Scientist: The target is a bacterial ribbon-helix-helix protein, of the CopG domain-containing kind.

Target sequence: MGSKREVRILPEKKKMGRPTDNPKGTPIHVRLDEEASTILNQYCEQKQVSKMEAARRGIKKLKDDLDK

Starting antibody Fv: VH: EVQLVESGGGLVQPGGSLRLSCAASGFIFSWYTMNWVRQAPGKGLEWVGEIKSKLDSYTTHYAESVKGRFTISRDDSKNSLYLQMNSLKTEDTAVYYCARFPDPNIVTISPDDEEDPWGQGTTVTVSS VL: DIVMTQTPLSLSVTPGQPASISCKSSQSVTGSNFQKYLNWVLQKPGQSPQRLIYEASMRASGVPDRFSGSGSGTDFTLKISRVEAEDVGVYYCMQERDPTTFGQGTKLEIK

The two are predicted to dock like this:
């Protein structure tokens, strides 16, 4: 068990005893057009983040454009 | 947790048929392209084929070595992937894995992690 | 189909020393939109394959930072800065541009 976990390439899920209850539960599955794909691929390479994380960051930046 | 579990392997004679299943859990199965990959004893990995998600109309593609003999299908309501193998040959002897590969032009945001899992495999032996 | 060629096919490495594996494709596996279709997969003895690197250079979750991938177009490299005993297994490069194909594999052993 321990050695199998240490030699695993993929991470063990973050189970510190119990599942977290903070997942947003708002999953999104979106096909990108060519322009968006290009921007996303360049951003991910520059910042070394996943497409999921980059998309989350982009969505959060919409806050700057919201009317107060 | 994301899991894929293959089943249905066994011993079959050349010319015979066999149907493999892959049960998926822990992710929204209908969103993803699913793949079959095989590994003959002592050999490397060989892609067998894929079936696209509902978004891409469940289109299938096959390696030339199995085209016309193998059929990939899925049932999203059962979170299941299938491989129907007909006209089996001794060179089809292998461990068969199901795997989830991402579509590069689709972004998925999920509260779980970004894994692309492989199953544990099921063994098919084609022998007289 | 896109042919993936790995070199070397076998490596024997003293613990703590670096290792490097090359993968060359017969056609570009980098799109005009900068999408890199190259992955590295590790199969440890007795285990199913697991993804190590995606999009040529991105480590999958939990992969130690001693693993790094680089390259574009047709030439790609996987490096391990300090090989450890747990790194033994067969490393495959894999392209997903169309249709999916694998390299022949590189067996890494500790000597």

All structures and binding effects discussed here come from computation, and none is measured.

The first candidate carries H:D56R and L:N33H, with H: and L: marking the binder's heavy and light chains, each numbered sequentially. H:D56 forms a salt bridge with target R31, while L:N33 rests on target T38 and has a backbone hydrogen bond with N41. What happens?

Colleague: Predicted affinity decreases, so the starting design remains our template. No reliable pose emerges, which leaves the new contacts unknown. Putting a positive charge beside target R31 could cause repulsion, but either swap may be responsible.

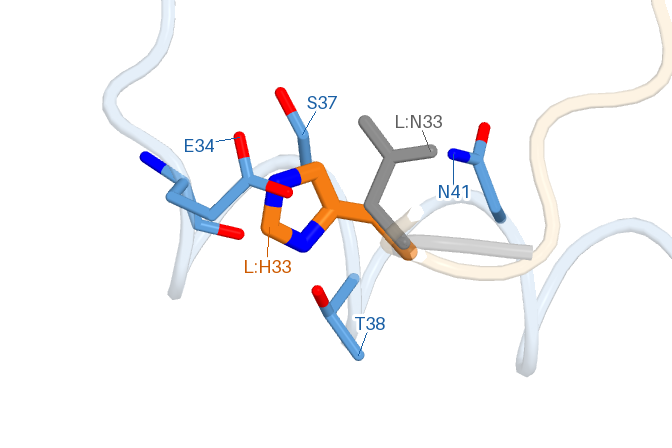
L:N33H overlaid on the earlier pose, with the old side chain gray, the new one orange, and target E34, S37, T38 and N41 blue. Only one of the repeated predictions is pictured each time, with dashes for its possible hydrogen bonds; the text follows the consensus of the predictions, so the two can differ.

Scientist: What about H:W31M with L:E55Q? The tryptophan covers target P27, I28 and H29, with a backbone hydrogen bond to H29, and the glutamate pairs with target K51.

Colleague: That is a predicted loss. Methionine reaches only target H29, and glutamine just grazes K51. The binder shifts, and H:N105 loses its backbone bond to target L32. Giving up both a broad aromatic surface and a charge pair probably explains the result.

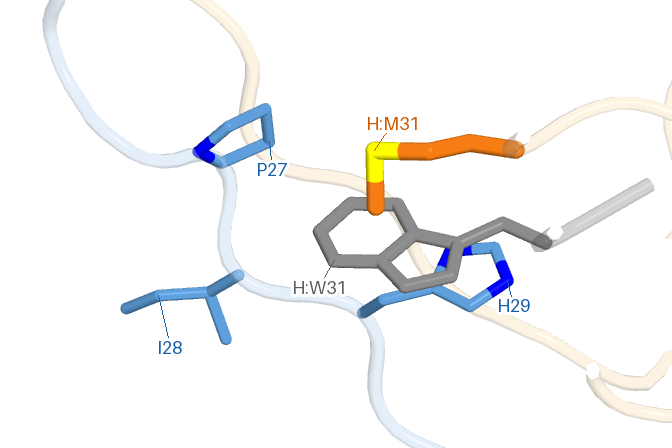
H:W31M beside target P27, I28 and H29.

Scientist: Next come H:L55R and H:E114Q. The leucine lies against target R31, and the glutamate hydrogen-bonds to target S50.

Colleague: Predicted affinity is about the same, and the template stays. Arginine bonds to the backbone of target H29 but sits against the like-charged R31, while H:Q114 has no lasting contact. These effects may cancel.

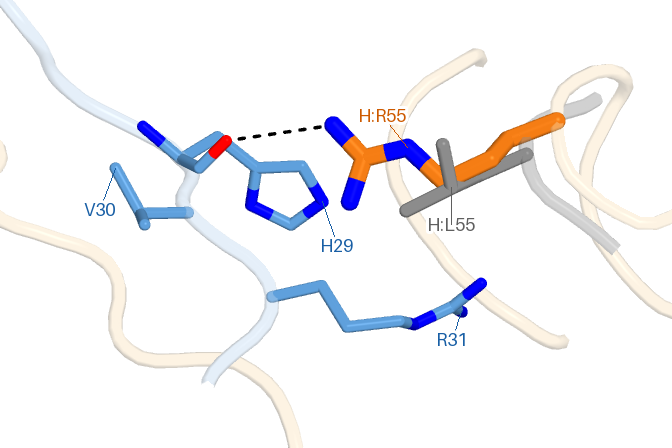
H:L55R with target H29, V30 and R31.

Scientist: And H:P104A with H:P111V? H:P104 has a backbone hydrogen bond to target K51, and H:P111 touches target P23.

Colleague: There is little predicted change, so neither is kept. In a shifted pose, alanine lets go of the target, valine meets target K24, and H:N105 gains a hydrogen bond to target S37. Neither proline appears essential.

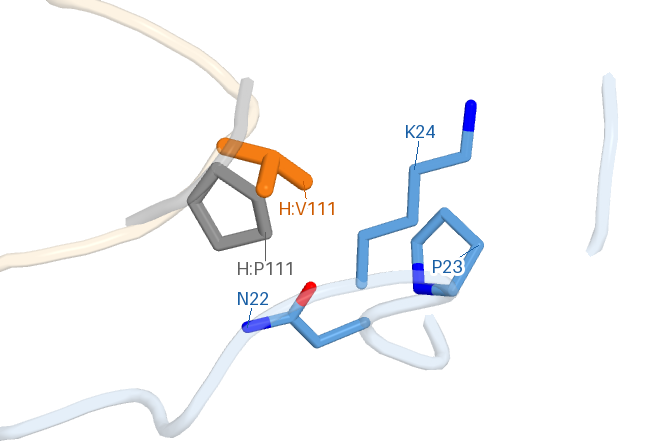
H:P111V near target N22, P23 and K24, with the old binder overlaid on the new pose.

Scientist: How do H:N105Y and H:V107D fare? The original residues pair backbone to backbone with target L32 and V30 respectively, and the valine also leans on L32.

Colleague: Predicted affinity is lower, and the pose is too uncertain to read. This stretch of CDR-H3 ordinarily runs alongside the target's strand. Burying aspartate near a leucine would plausibly be costly, though the bulky tyrosine could also contribute.

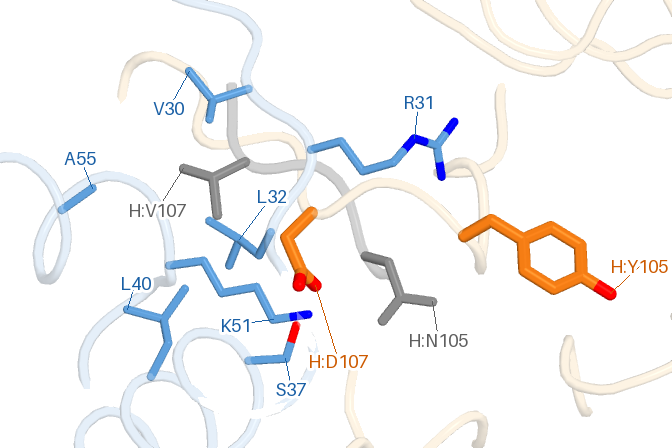
H:V107D and H:N105Y overlaid on the earlier pose, among target V30, R31, L32, L40 and K51.

Scientist: Now take H:L55M and L:E96M. H:L55 contacts target R31, whereas L:E96 has no stable partner on the target.

Colleague: Predicted affinity increases, and this candidate becomes the template. The pose moves, but H:M55 still lies against target R31 and L:M96 makes no steady contact. The contacts don't explain the gain.

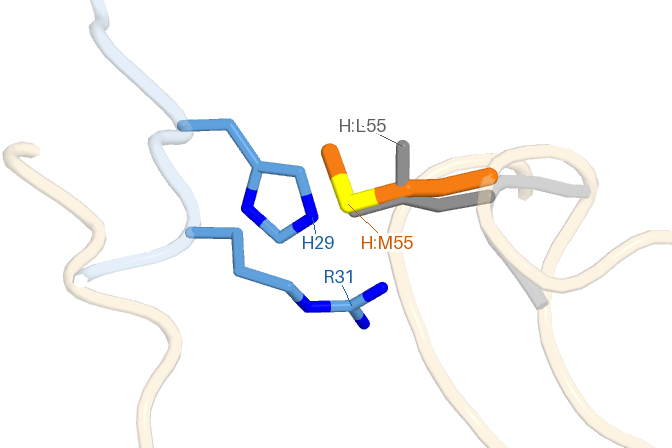
H:L55M beside target H29 and R31.

Scientist: What follows from H:I106Y with L:K36R? The isoleucine sits on target H29 and R31, and the lysine forms a salt bridge with target E45.

Colleague: A predicted gain, and both swaps join the template. Tyrosine spans target H29, V30 and R31 and hydrogen-bonds to R31, while L:R36 rests against target E45. As the pose adjusts, H:M55 stops packing against target R31. A ring with a polar tip may suit this strand by offering both surface and hydrogen bonding, although the swaps aren't separated.

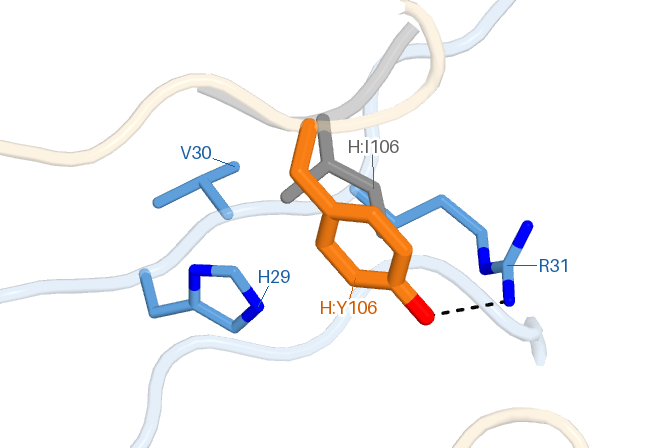
H:I106Y with target H29, V30 and R31, the old binder overlaid on the new pose.

Scientist: Suppose H:Y106I is combined with L:M58R. The tyrosine has those strand contacts, and the methionine touches target Q48 and V49.

Colleague: Predicted affinity decreases. Isoleucine lacks the contact with target V30 and the hydrogen bond to R31, and H:V107 comes away from target L40 and K51. L:R58 bonds to the backbone of target V49, and H:D103 gains a salt bridge with target R31, but these apparently don't compensate.

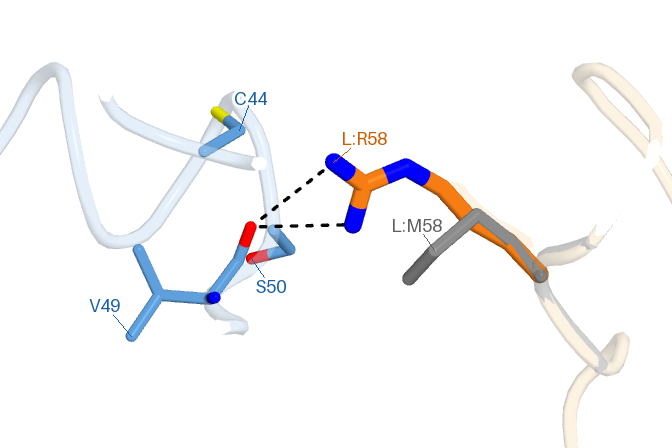
L:M58R near target C44, V49 and S50, with the old binder overlaid on the new pose.

Scientist: What of H:D113G and L:A60S? Neither original residue touches the target consistently.

Colleague: Predicted affinity is higher, making this the new template. The replacements have no steady contacts either, but the pose shifts and L:E55 now packs against target K51. The effect may be indirect, perhaps through glycine's freedom in the loop, and the contacts don't settle it.

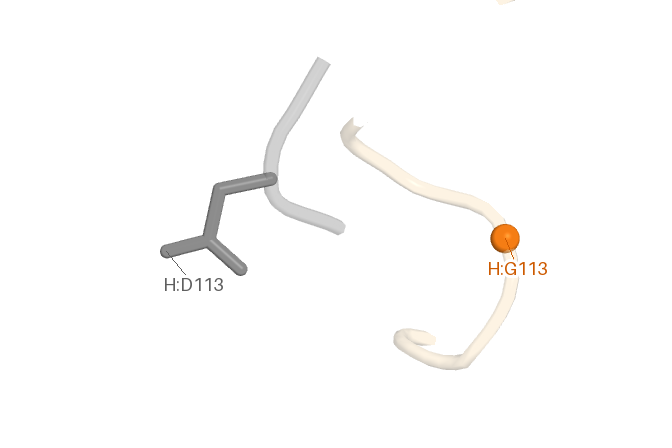
H:D113G, with the old binder overlaid on the new pose and no target residue near enough to draw.

Scientist: Then H:D56Q with H:V107Y? The aspartate pairs with target R31. The valine bonds to the backbone of target V30 and nestles against L32, L40 and K51.

Colleague: The predicted loss is large. Glutamine gives up the salt bridge. Tyrosine keeps valine's contacts and reaches target S37, but the binder moves and H:N105 loses its backbone bond with target L32. The ring may be too big for the strands to pair well, on top of the missing charge.

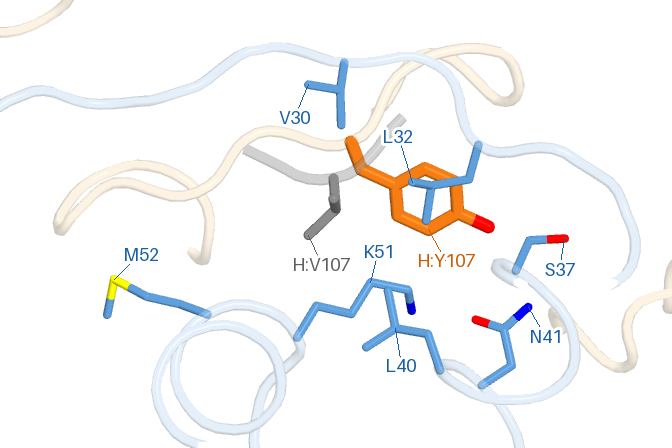
H:V107Y among target V30, L32, S37, L40 and K51.

Scientist: Consider H:N105F and H:I109V. H:N105 pairs with the backbone of target L32. H:I109 does so with target I28, and its side chain fits among I28, M52, A55 and R56.

Colleague: This candidate has lower predicted affinity. Both backbone pairings survive, but valine no longer reaches target A55. Phenylalanine settles on target R31, and H:M55 loses a backbone hydrogen bond to that residue. Either looser packing or crowding at the arginine could matter.

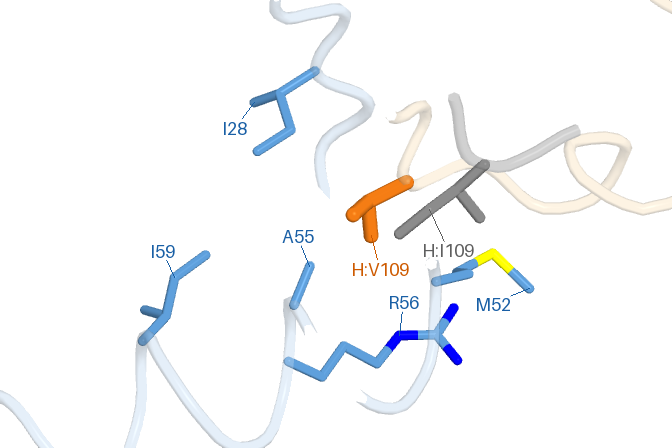
H:I109V among target I28, M52, A55, R56 and I59.

Scientist: How about H:N105Q with L:S57L? The asparagine has that backbone bond to target L32, and the serine only brushes target Q48.

Colleague: Predicted affinity holds roughly level, and the template is unchanged. Glutamine keeps the bond, as one might expect of a backbone interaction. Leucine meets target E45 while L:M58 leaves target Q48, possibly an even trade.

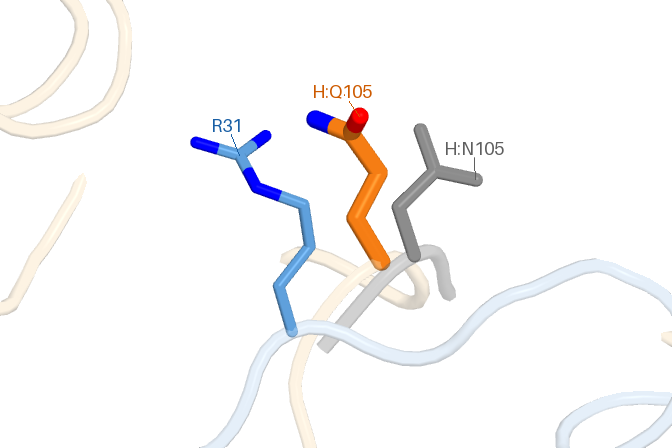
H:N105Q beside target R31.

Scientist: And H:S110R with L:S32V? H:S110 lightly touches target P27 and M52, and L:S32 grazes target E34.

Colleague: They bring a predicted loss. Arginine makes only glancing contact with target P27, M52 and R56, and valine has no steady partner. H:E114 also loses its hydrogen bond to target S50, and L:E55 its packing on target K51. The larger side chains seem to disturb other contacts while adding little.

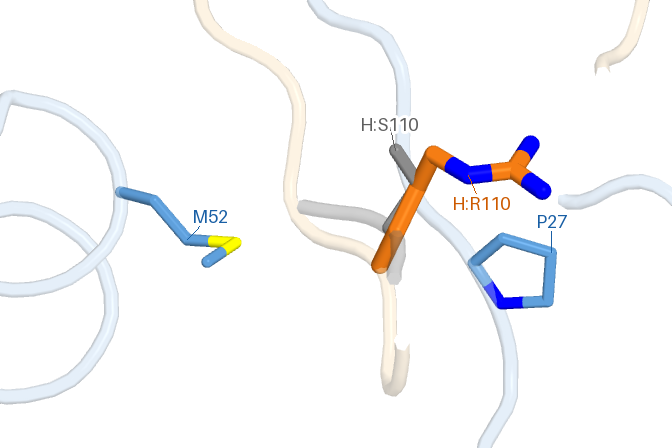
H:S110R near target P27 and M52, with the old binder overlaid on the new pose.

Scientist: Next are H:Y106S and H:E114Q. The tyrosine covers target H29 through R31, and the glutamate hydrogen-bonds to target S50 while lying against S50 and M52.

Colleague: Predicted affinity decreases. Serine still hydrogen-bonds to target R31 but provides none of the ring's packing. Glutamine touches target S50 without the hydrogen bond and leaves M52. A hydroxyl alone may not replace tyrosine, though both swaps remove contacts.

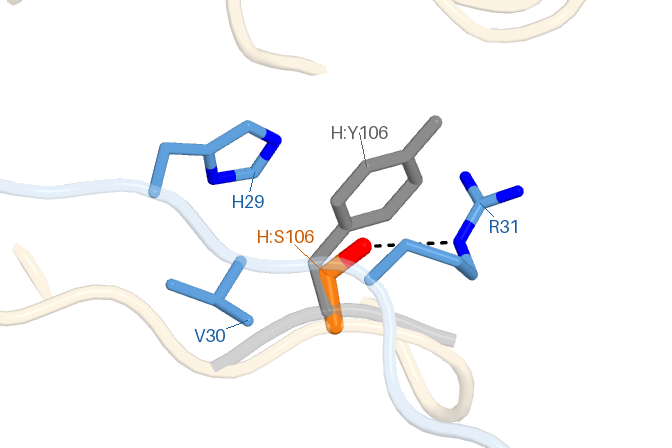
H:Y106S with target H29, V30 and R31, the old binder overlaid on the new pose.

Scientist: What if H:Y106I comes with L:R36K? The tyrosine sits on the same strand, and the arginine now forms a salt bridge with target E45.

Colleague: Predicted affinity is lower than the template's. Lysine preserves the salt bridge, whereas isoleucine loses target V30 and the hydrogen bond to R31. H:V107 also slips off target L40 and K51. That suggests the tyrosine matters more.

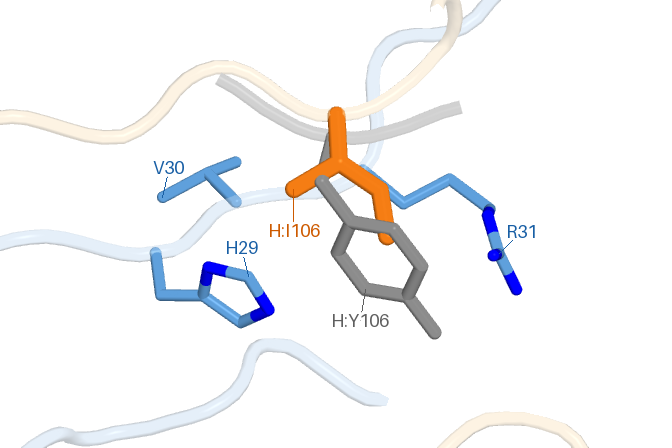
H:Y106I beside target H29, V30 and R31, the old binder overlaid on the new pose.

Scientist: And H:Y106I with H:S110I? The tyrosine again starts on target H29 through R31, with the serine skimming target P27 and M52.

Colleague: Predicted affinity decreases sharply. H:I106 keeps only its packing on target H29 and R31, and H:V107 loses target L40, although H:I110 gains a backbone hydrogen bond with target R56. A bulky residue at H:110 may add to the cost, but the contacts don't account for so large a drop.

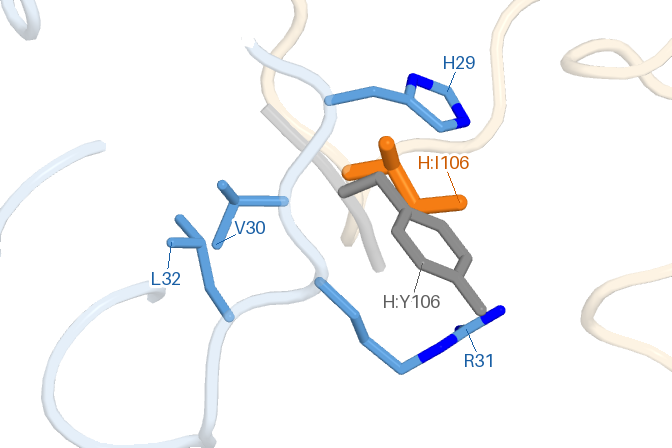
H:Y106I with target H29, V30, R31 and L32.

Scientist: What do H:V107S and L:S57L do? The valine pairs with target V30 and contacts L32, L40 and K51, while the serine just reaches target Q48.

Colleague: Predicted affinity is far lower. H:S107 retains the backbone bond and target L32 but loses L40 and K51. L:L57 meets target E45, as it did in an earlier, roughly neutral candidate. The likelier cause is therefore the small polar residue leaving valine's hydrophobic niche underfilled.

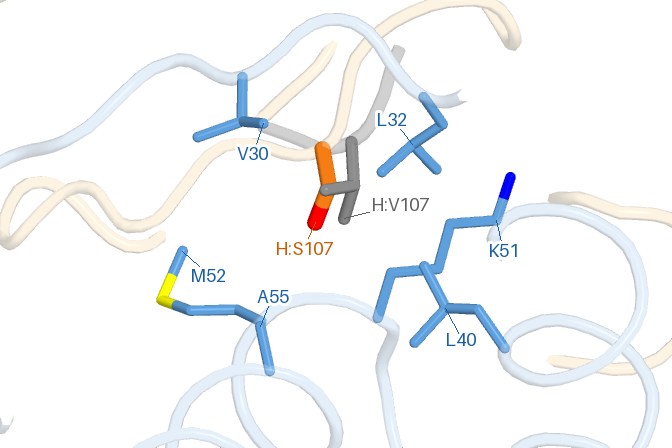
H:V107S among target V30, L32, L40, K51, M52 and A55.

Scientist: How does H:P104A pair with H:I109V? The proline now only skirts target L32, S37 and K51, and the isoleucine sits among target I28, M52, A55 and R56.

Colleague: Predicted affinity is essentially unchanged, so the template stays. Alanine makes the same faint contacts, and valine loses only target A55. That tolerance suggests H:N105F was the greater burden when it accompanied H:I109V.

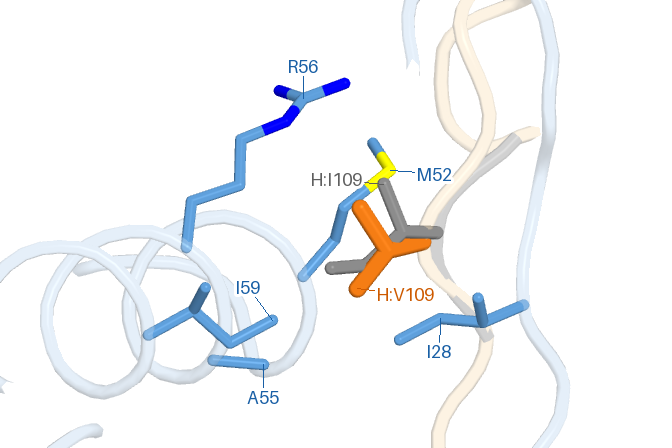
H:I109V surrounded by target I28, M52, A55, R56 and I59.

Scientist: Which design comes out best overall?

Colleague: The template carrying H:L55M, H:I106Y, H:D113G, L:K36R, L:A60S and L:E96M. Its predicted affinity is far higher than the starting design's, with moderate confidence in the modelled interface.

Final sequence: VH: EVQLVESGGGLVQPGGSLRLSCAASGFIFSWYTMNWVRQAPGKGLEWVGEIKSKMDSYTTHYAESVKGRFTISRDDSKNSLYLQMNSLKTEDTAVYYCARFPDPNYVTISPDGEEDPWGQGTTVTVSS VL: DIVMTQTPLSLSVTPGQPASISCKSSQSVTGSNFQRYLNWVLQKPGQSPQRLIYEASMRSSGVPDRFSGSGSGTDFTLKISRVEAEDVGVYYCMQMRDPTTFGQGTKLEIK

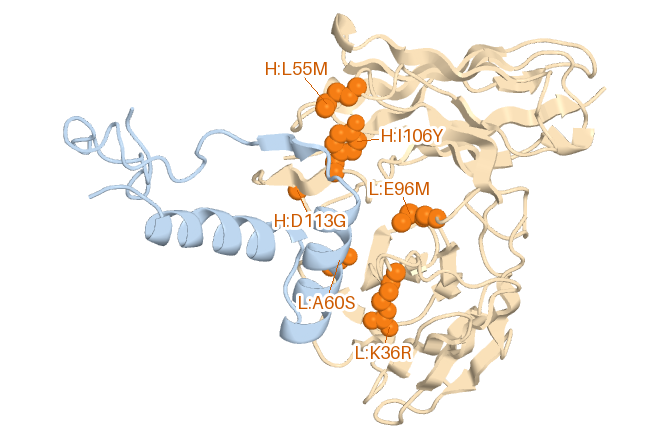
The final complex, with the target pale blue, the binder pale orange and side chains that differ from the start as orange spheres.

Scientist: So what does this target want from a binder?

Colleague: The predictions favor a CDR-H3 that pairs with the target's strand, joining the backbones of H:105, H:107 and H:109 to target L32, V30 and I28. Along it, they favor tyrosine at H:106, compact hydrophobic valine at H:107, and isoleucine or valine at H:109. Nearby, H:W31 lays a broad aromatic face over target P27 through H29.

Around that core, the favored design matches charges: H:D56 with target R31, L:E55 with target K51, and a positive residue at L:36 with target E45. H:E114 adds a hydrogen bond to target S50, and L:N33, L:F34 and L:Q35 lie along the target's helix.

Since the swaps come in pairs, individual preferences remain inferences. With that caution, the predictions argue against bulky, charged or small polar residues at H:107, aromatics at H:105, large side chains at H:110, and giving up either the rings at H:31 and H:106 or the acids facing target R31 and K51.